User: How can a nanobody grip a surface where greasy side chains lie among charged ones? The target is a cyclic nucleotide-binding domain-containing protein from Anaerostipes hadrus.

Target sequence: MEGFENINISEHCKQRYVERMKDITDRQELRRYIVLYEQDIIQNIRKMLQFGEIIYTGKNFEAKDNKIIHIILNGAWLVFVGKDSQTAITMYKIDLGLDEDFNKDYIQKFLEKLKGIDQEYQEQEEDIRNSVLEMDQEMEECDEKIEEHQKLIRDYENRKAGIKESKRSLDVYLNEIDLKRRDIISRLICKKAM

Starting nanobody: QVQLQESGGGSVQAGGSLTLSCAASGYTENLDVMGWFRQAPGKENEGVAAIFIFFDATTYADSVKGRFTISRDNAKDTVYLRMNSLKPEDTAIYYCASVTRLPGLPGFQTYWGQGTQVTVSS

Expert: It has to cover the hydrophobic groups without burying unpartnered charges. Initially, CDR2 lies against a target helix bearing Phe102, Asp105, Tyr106, Lys109, Phe110 and Lys113, while CDR3 and the framework meet the target loop around Leu96 and Leu98. Numbering is sequential along each chain. All structures and outcomes here come from computer models of the interface, not from measurements.

User: Each step makes swaps in the incumbent, the best binder so far. In CDR2, Ala50 and Thr59 touch target Phe102, and Thr59 hydrogen-bonds to target Asp105. How does A50K+T59K affect complex formation?

Expert: It is predicted to be strongly disfavoured, with no reliable pose. Two long, charged side chains probably fit poorly around that aromatic ring.

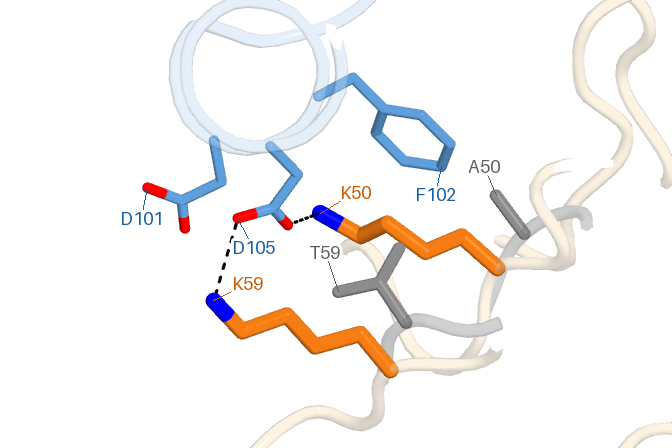
A50K+T59K near target Phe102 and Asp105, with old side chains gray, new ones orange and target residues blue. Only one of the repeated predictions is pictured each time, with dashes for its possible hydrogen bonds; some don't hold up in repeat predictions, and the text doesn't count them.

User: Binder Asp32, in CDR1, grazes target Tyr106, and Ala50 rests on target Phe102. What does D32L+A50M do to affinity?

Expert: Predicted affinity falls sharply, again without a trustworthy pose. Both steps enlarge Ala50, suggesting limited room there, though neither changes it alone.

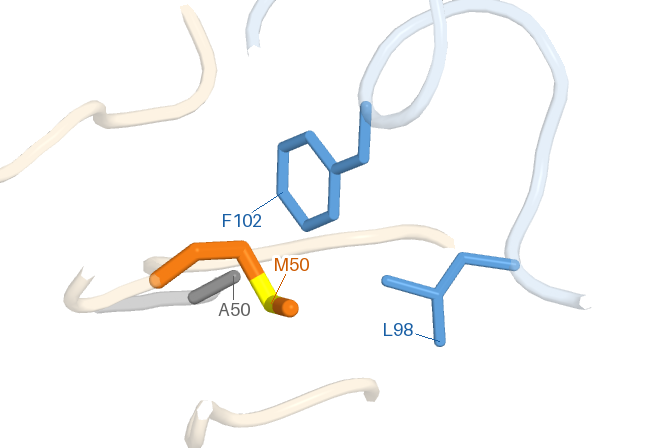
A50M beside target Leu98 and Phe102.

User: Might D32E+F55L bind more poorly? Asp32 skims target Tyr106, while Phe55, in CDR2, covers target Tyr106, Lys109, Phe110 and Lys113.

Expert: No; it is expected to bind better, and becomes the incumbent. Glu32 hydrogen-bonds to Tyr106, plausibly thanks to its extra reach, and Leu55 keeps all of phenylalanine's partners. Binder Val33 also gains target Leu96. Either swap could be responsible.

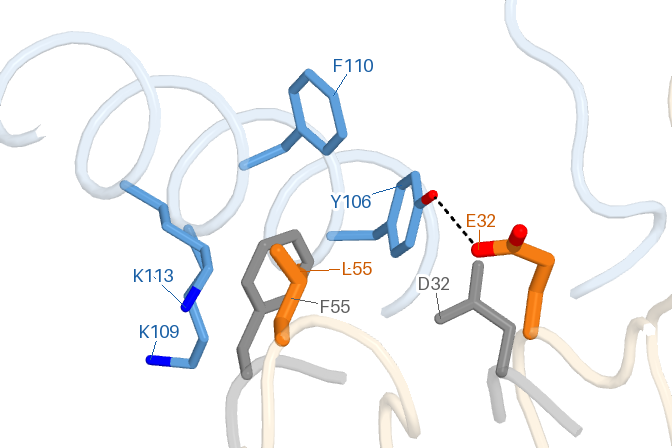
D32E+F55L with target Tyr106, Lys109, Phe110 and Lys113.

User: Thr59 hydrogen-bonds to target Asp105, and Thr110, in CDR3, to the backbone of target Leu96. True or false: T59Y+T110H changes binding very little.

Expert: False; predicted binding deteriorates greatly. His110 bonds to the backbone of target Leu96 and Gly97, but Tyr59 packs against Asp105 without the hydrogen bond. Binder Glu32 loses its bond to target Tyr106 too, so the bulkier rings may shift the fit.

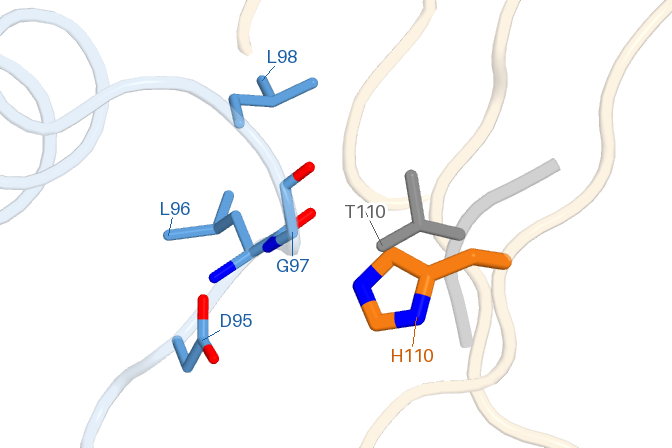
T110H beside target Asp95, Leu96, Gly97 and Leu98.

User: Phe54, in CDR2, leans on target Lys113, and Val99, in CDR3, on target Leu96 and Leu98. How does F54Y+V99A affect complex formation?

Expert: It is predicted to be favoured, and both swaps join the incumbent. Tyr54 keeps Lys113 and Ala99 keeps only Leu96, while binder Val33 picks up Leu98 and binder Glu32 packs against target Tyr106. Shrinking position 99 may let CDR1 settle closer.

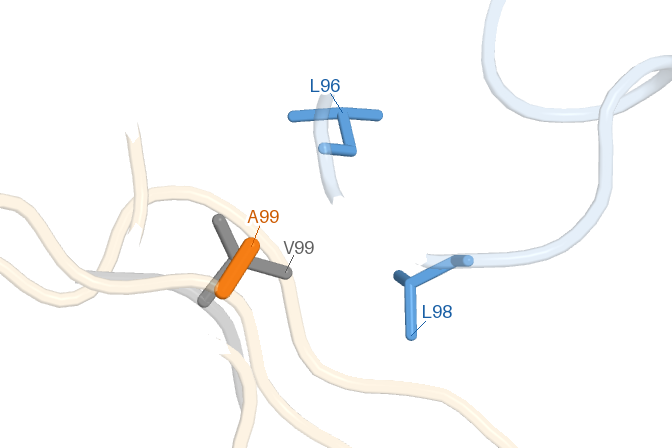
V99A beside target Leu96 and Leu98.

User: In CDR3, Ala99 and Phe108 both touch target Leu96. What happens to affinity with A99N+F108I?

Expert: Predicted affinity falls. Asn99 trades packing for a hydrogen bond to Leu96's backbone, Ile108 only brushes the loop, and binder Glu32 stops packing on target Tyr106. The new bond probably cannot repay the lost hydrophobic cover.

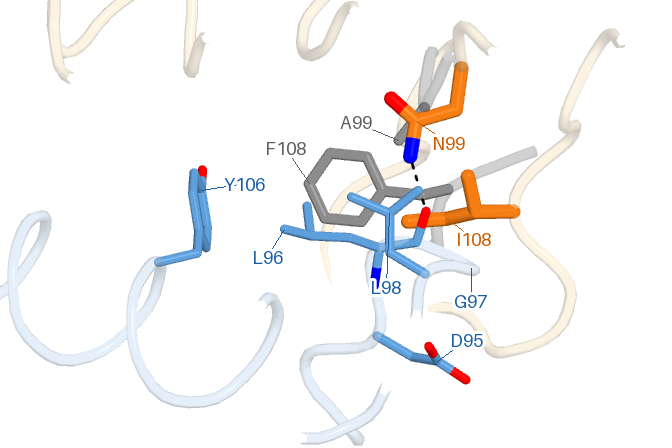
A99N+F108I with target Asp95, Leu96, Leu98 and Tyr106.

User: Ala99 touches target Leu96, while Pro103, also in CDR3, has no lasting partner. Might A99V+P103I bind more poorly?

Expert: No; predicted binding is similar, and the incumbent stays. Val99 regains target Leu98 as binder Val33 loses it, and Ile103 finds no steady contact. The two valines may be interchangeable in covering Leu98, which weakens the case that shrinking position 99 helps.

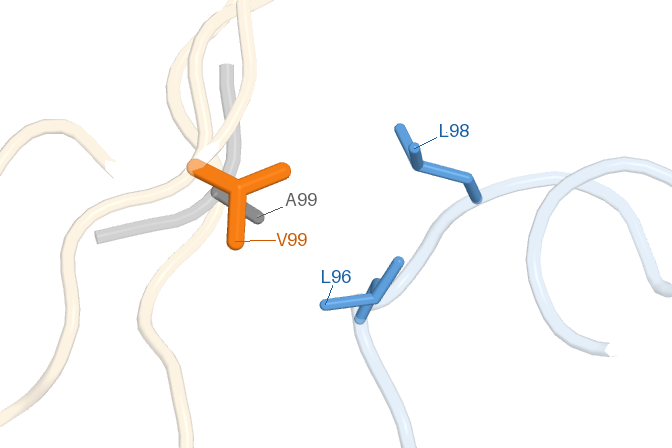
A99V beside target Leu96 and Leu98.

User: Tyr54 rests on target Lys113, while Thr110 bonds to target Leu96's backbone and touches target Leu98. True or false: Y54T+T110S changes binding very little.

Expert: True, as predicted, so neither is kept. Thr54 hardly reaches Lys113, and Ser110 bonds to target Gly97's backbone instead. The ring at 54 seems dispensable, and one small hydroxyl side chain may substitute for another at 110.

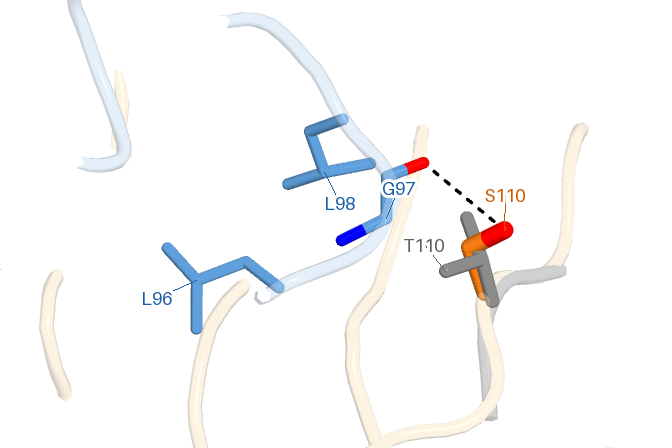
T110S beside target Leu96, Gly97 and Leu98.

User: Leu55 covers target Tyr106, Lys109, Phe110 and Lys113, and Thr59 meets target Phe102 and Asp105. How does L55D+T59R affect complex formation?

Expert: It is predicted to be heavily disfavoured, with no convincing pose. Although each new charge has an opposite one nearby, both would also sit against aromatic rings, where shedding water is probably costly.

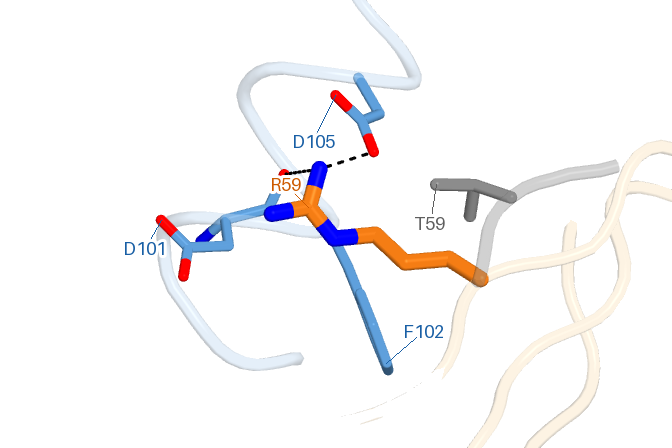
T59R near target Asp101, Phe102 and Asp105.

User: Leu55 occupies that same patch, and Ala57, in CDR2, touches target Lys109. What does L55D+A57G do to affinity?

Expert: Predicted affinity drops steeply, and no dependable pose emerges. Asp55 is the shared suspect, implying that this patch prefers hydrophobic packing despite its lysines. Gly57 may also loosen the loop.

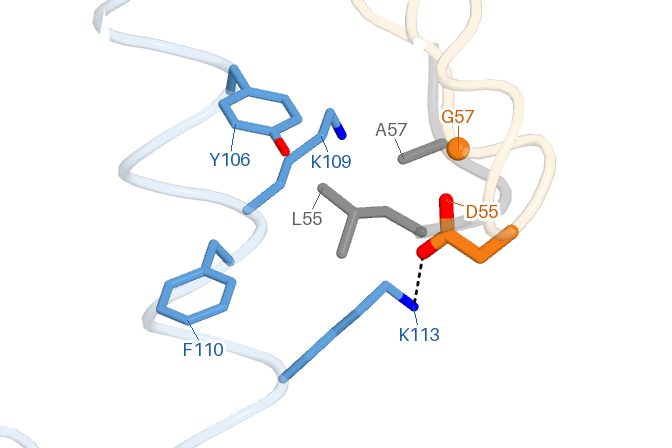
L55D+A57G with target Tyr106, Lys109, Phe110 and Lys113.

User: Leu31, in CDR1, has no regular partner, and Tyr54 touches target Lys113. Might L31I+Y54F bind more poorly?

Expert: No; binding is expected to be similar, leaving the incumbent in place. Ile31 stays uninvolved, while Phe54 touches target Phe110 and Lys113. The tyrosine hydroxyl seems unimportant, so the contacts leave the gain from F54Y+V99A without a clear explanation.

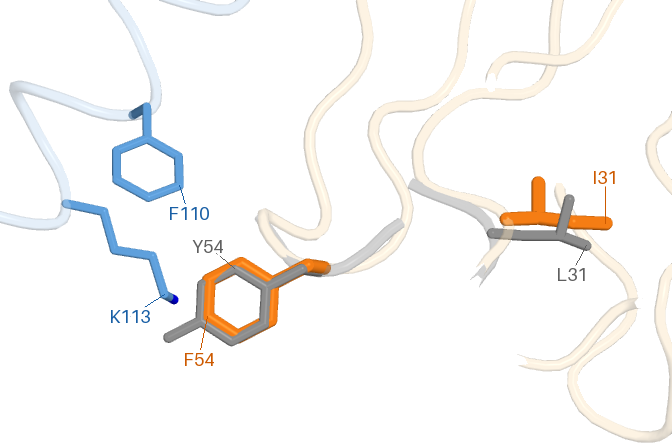
L31I+Y54F with target Phe110 and Lys113.

User: Leu55 packs against the target helix, and Phe108 against target Leu96. True or false: L55M+F108I changes binding very little.

Expert: False; modelled binding deteriorates. Both new residues keep the old partners, but binder Glu32 again stops packing on target Tyr106. That loss accompanies both F108I variants, hinting that the ring supports the local fit.

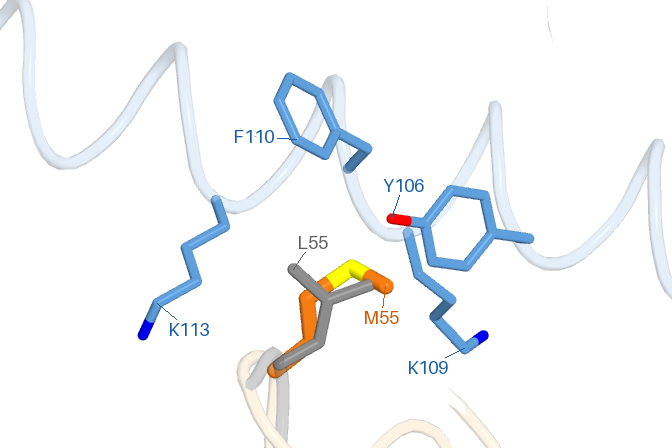
L55M with target Tyr106, Lys109, Phe110 and Lys113.

User: Phe52, in CDR2, lies across target Asp105, Tyr106 and Lys109, and Tyr54 meets target Lys113. How does F52E+Y54H affect complex formation?

Expert: It is predicted to be strongly disfavoured, with no credible pose. Since position 54 tolerates other swaps, Glu52 is the likelier cause, replacing a central ring with a negative charge near Asp105.

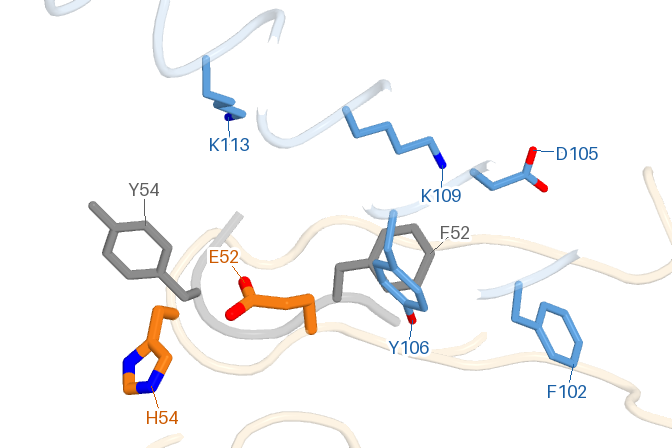
F52E+Y54H with target Asp105, Tyr106, Lys109 and Lys113.

User: In CDR3, neither Pro103 nor Gly104 holds a steady target contact. What happens to affinity with P103R+G104H?

Expert: Predicted affinity rises, giving a new incumbent. Arg103 forms salt bridges with target Asp23 and Asp95 and a backbone hydrogen bond with Asp95, despite the like charge of target Lys93 nearby. His104 packs on target Arg20 and Lys93. Elsewhere, binder Phe52 gains target Leu96 and Phe102, while binder Leu55 trades packing on target Lys113 for a backbone hydrogen bond. An idle stretch of loop apparently becomes an extra anchor.

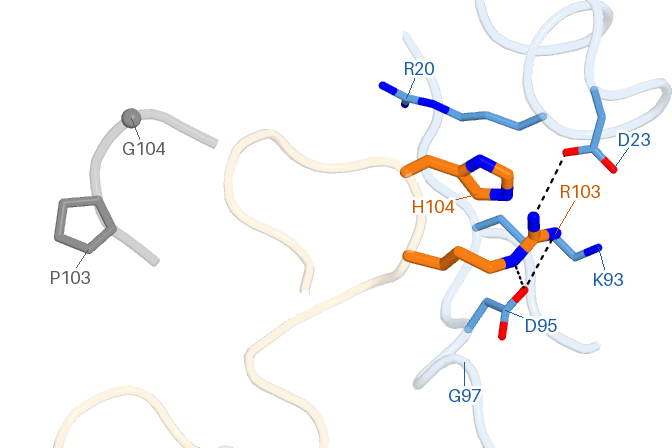
P103R+G104H with target Arg20, Asp23, Lys93 and Asp95, the old binder laid onto the new pose.

User: With Arg103 on those aspartates and His104 against target Arg20 and Lys93, might R103L+H104Y bind more poorly?

Expert: Yes, poorer binding is expected. Neither replacement keeps a steady contact, and binder Phe52 loses its added partners. Leucine cannot form salt bridges, which supports a role for charge, though the two positions again change together.

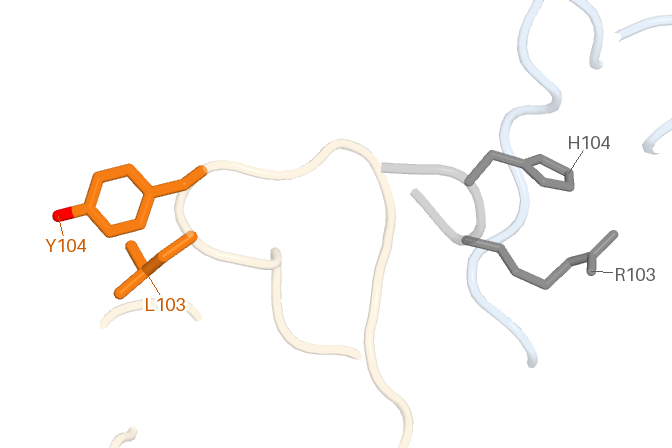
R103L+H104Y, with the old binder laid onto the new pose and no target residue close enough to draw.

User: Leu55 packs on target Tyr106, Lys109 and Phe110 and bonds through its backbone to target Lys113. Ala97, in CDR3, grazes target Leu98. True or false: L55P+A97S changes binding very little.

Expert: False; predicted binding deteriorates badly. Ser97 still grazes Leu98 and Pro55 touches all four helix residues, but the hydrogen bond disappears. Binder Phe52 also loses target Leu96, and binder Leu102 loses target Ile94. Proline's rigid backbone may distort CDR2.

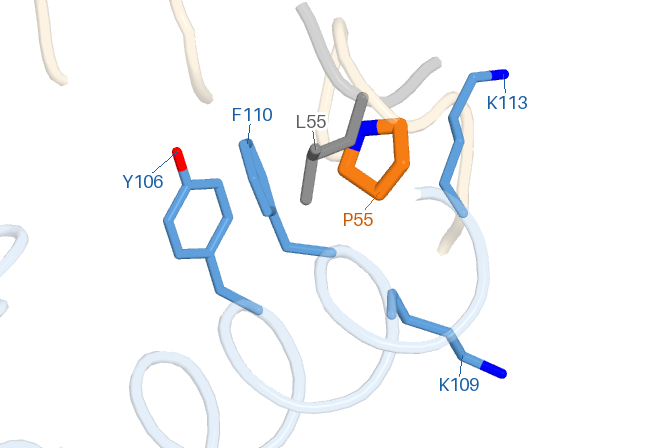
L55P with target Tyr106, Lys109, Phe110 and Lys113.

User: Which design comes out best overall?

Expert: The one carrying D32E+F54Y+F55L+V99A+P103R+G104H. It is predicted to bind far better than the start, with moderate confidence in the modelled interface.

Final nanobody: QVQLQESGGGSVQAGGSLTLSCAASGYTENLEVMGWFRQAPGKENEGVAAIFIYLDATTYADSVKGRFTISRDNAKDTVYLRMNSLKPEDTAIYYCASATRLRHLPGFQTYWGQGTQVTVSS

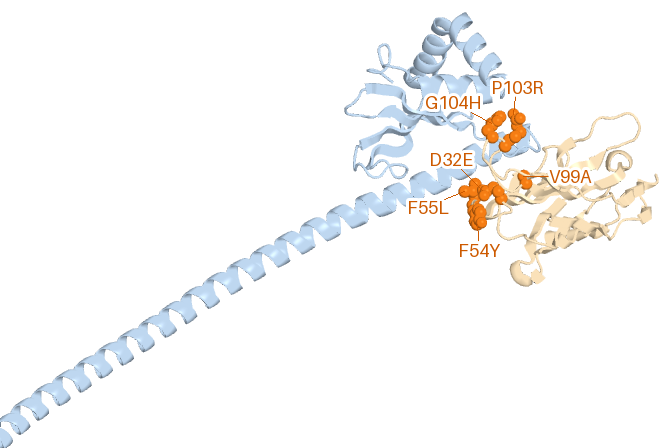
The final complex, with the target pale blue, the binder pale orange and side chains that differ from the start as orange spheres.

User: What does this target want from a binder?

Expert: Against the target helix, the predictions favour an aromatic ring at binder position 52, leucine at 55, small Ala50 and Ala57, Thr59 bonding to target Asp105, and Glu32 reaching target Tyr106. Around target Leu96 and Leu98, they favour hydrophobic cover from binder Val33, Phe37, Phe108 and alanine or valine at 99, with threonine or serine at 110. Binder Arg103 and His104 extend the interface to the charged patch around target Asp23 and Asp95, while position 54 is forgiving.

They argue against bulk at binder positions 50 and 59, acids at 52 and 55, proline at 55 and isoleucine at 108. Because every swap comes paired with another, these single-position preferences remain inferences.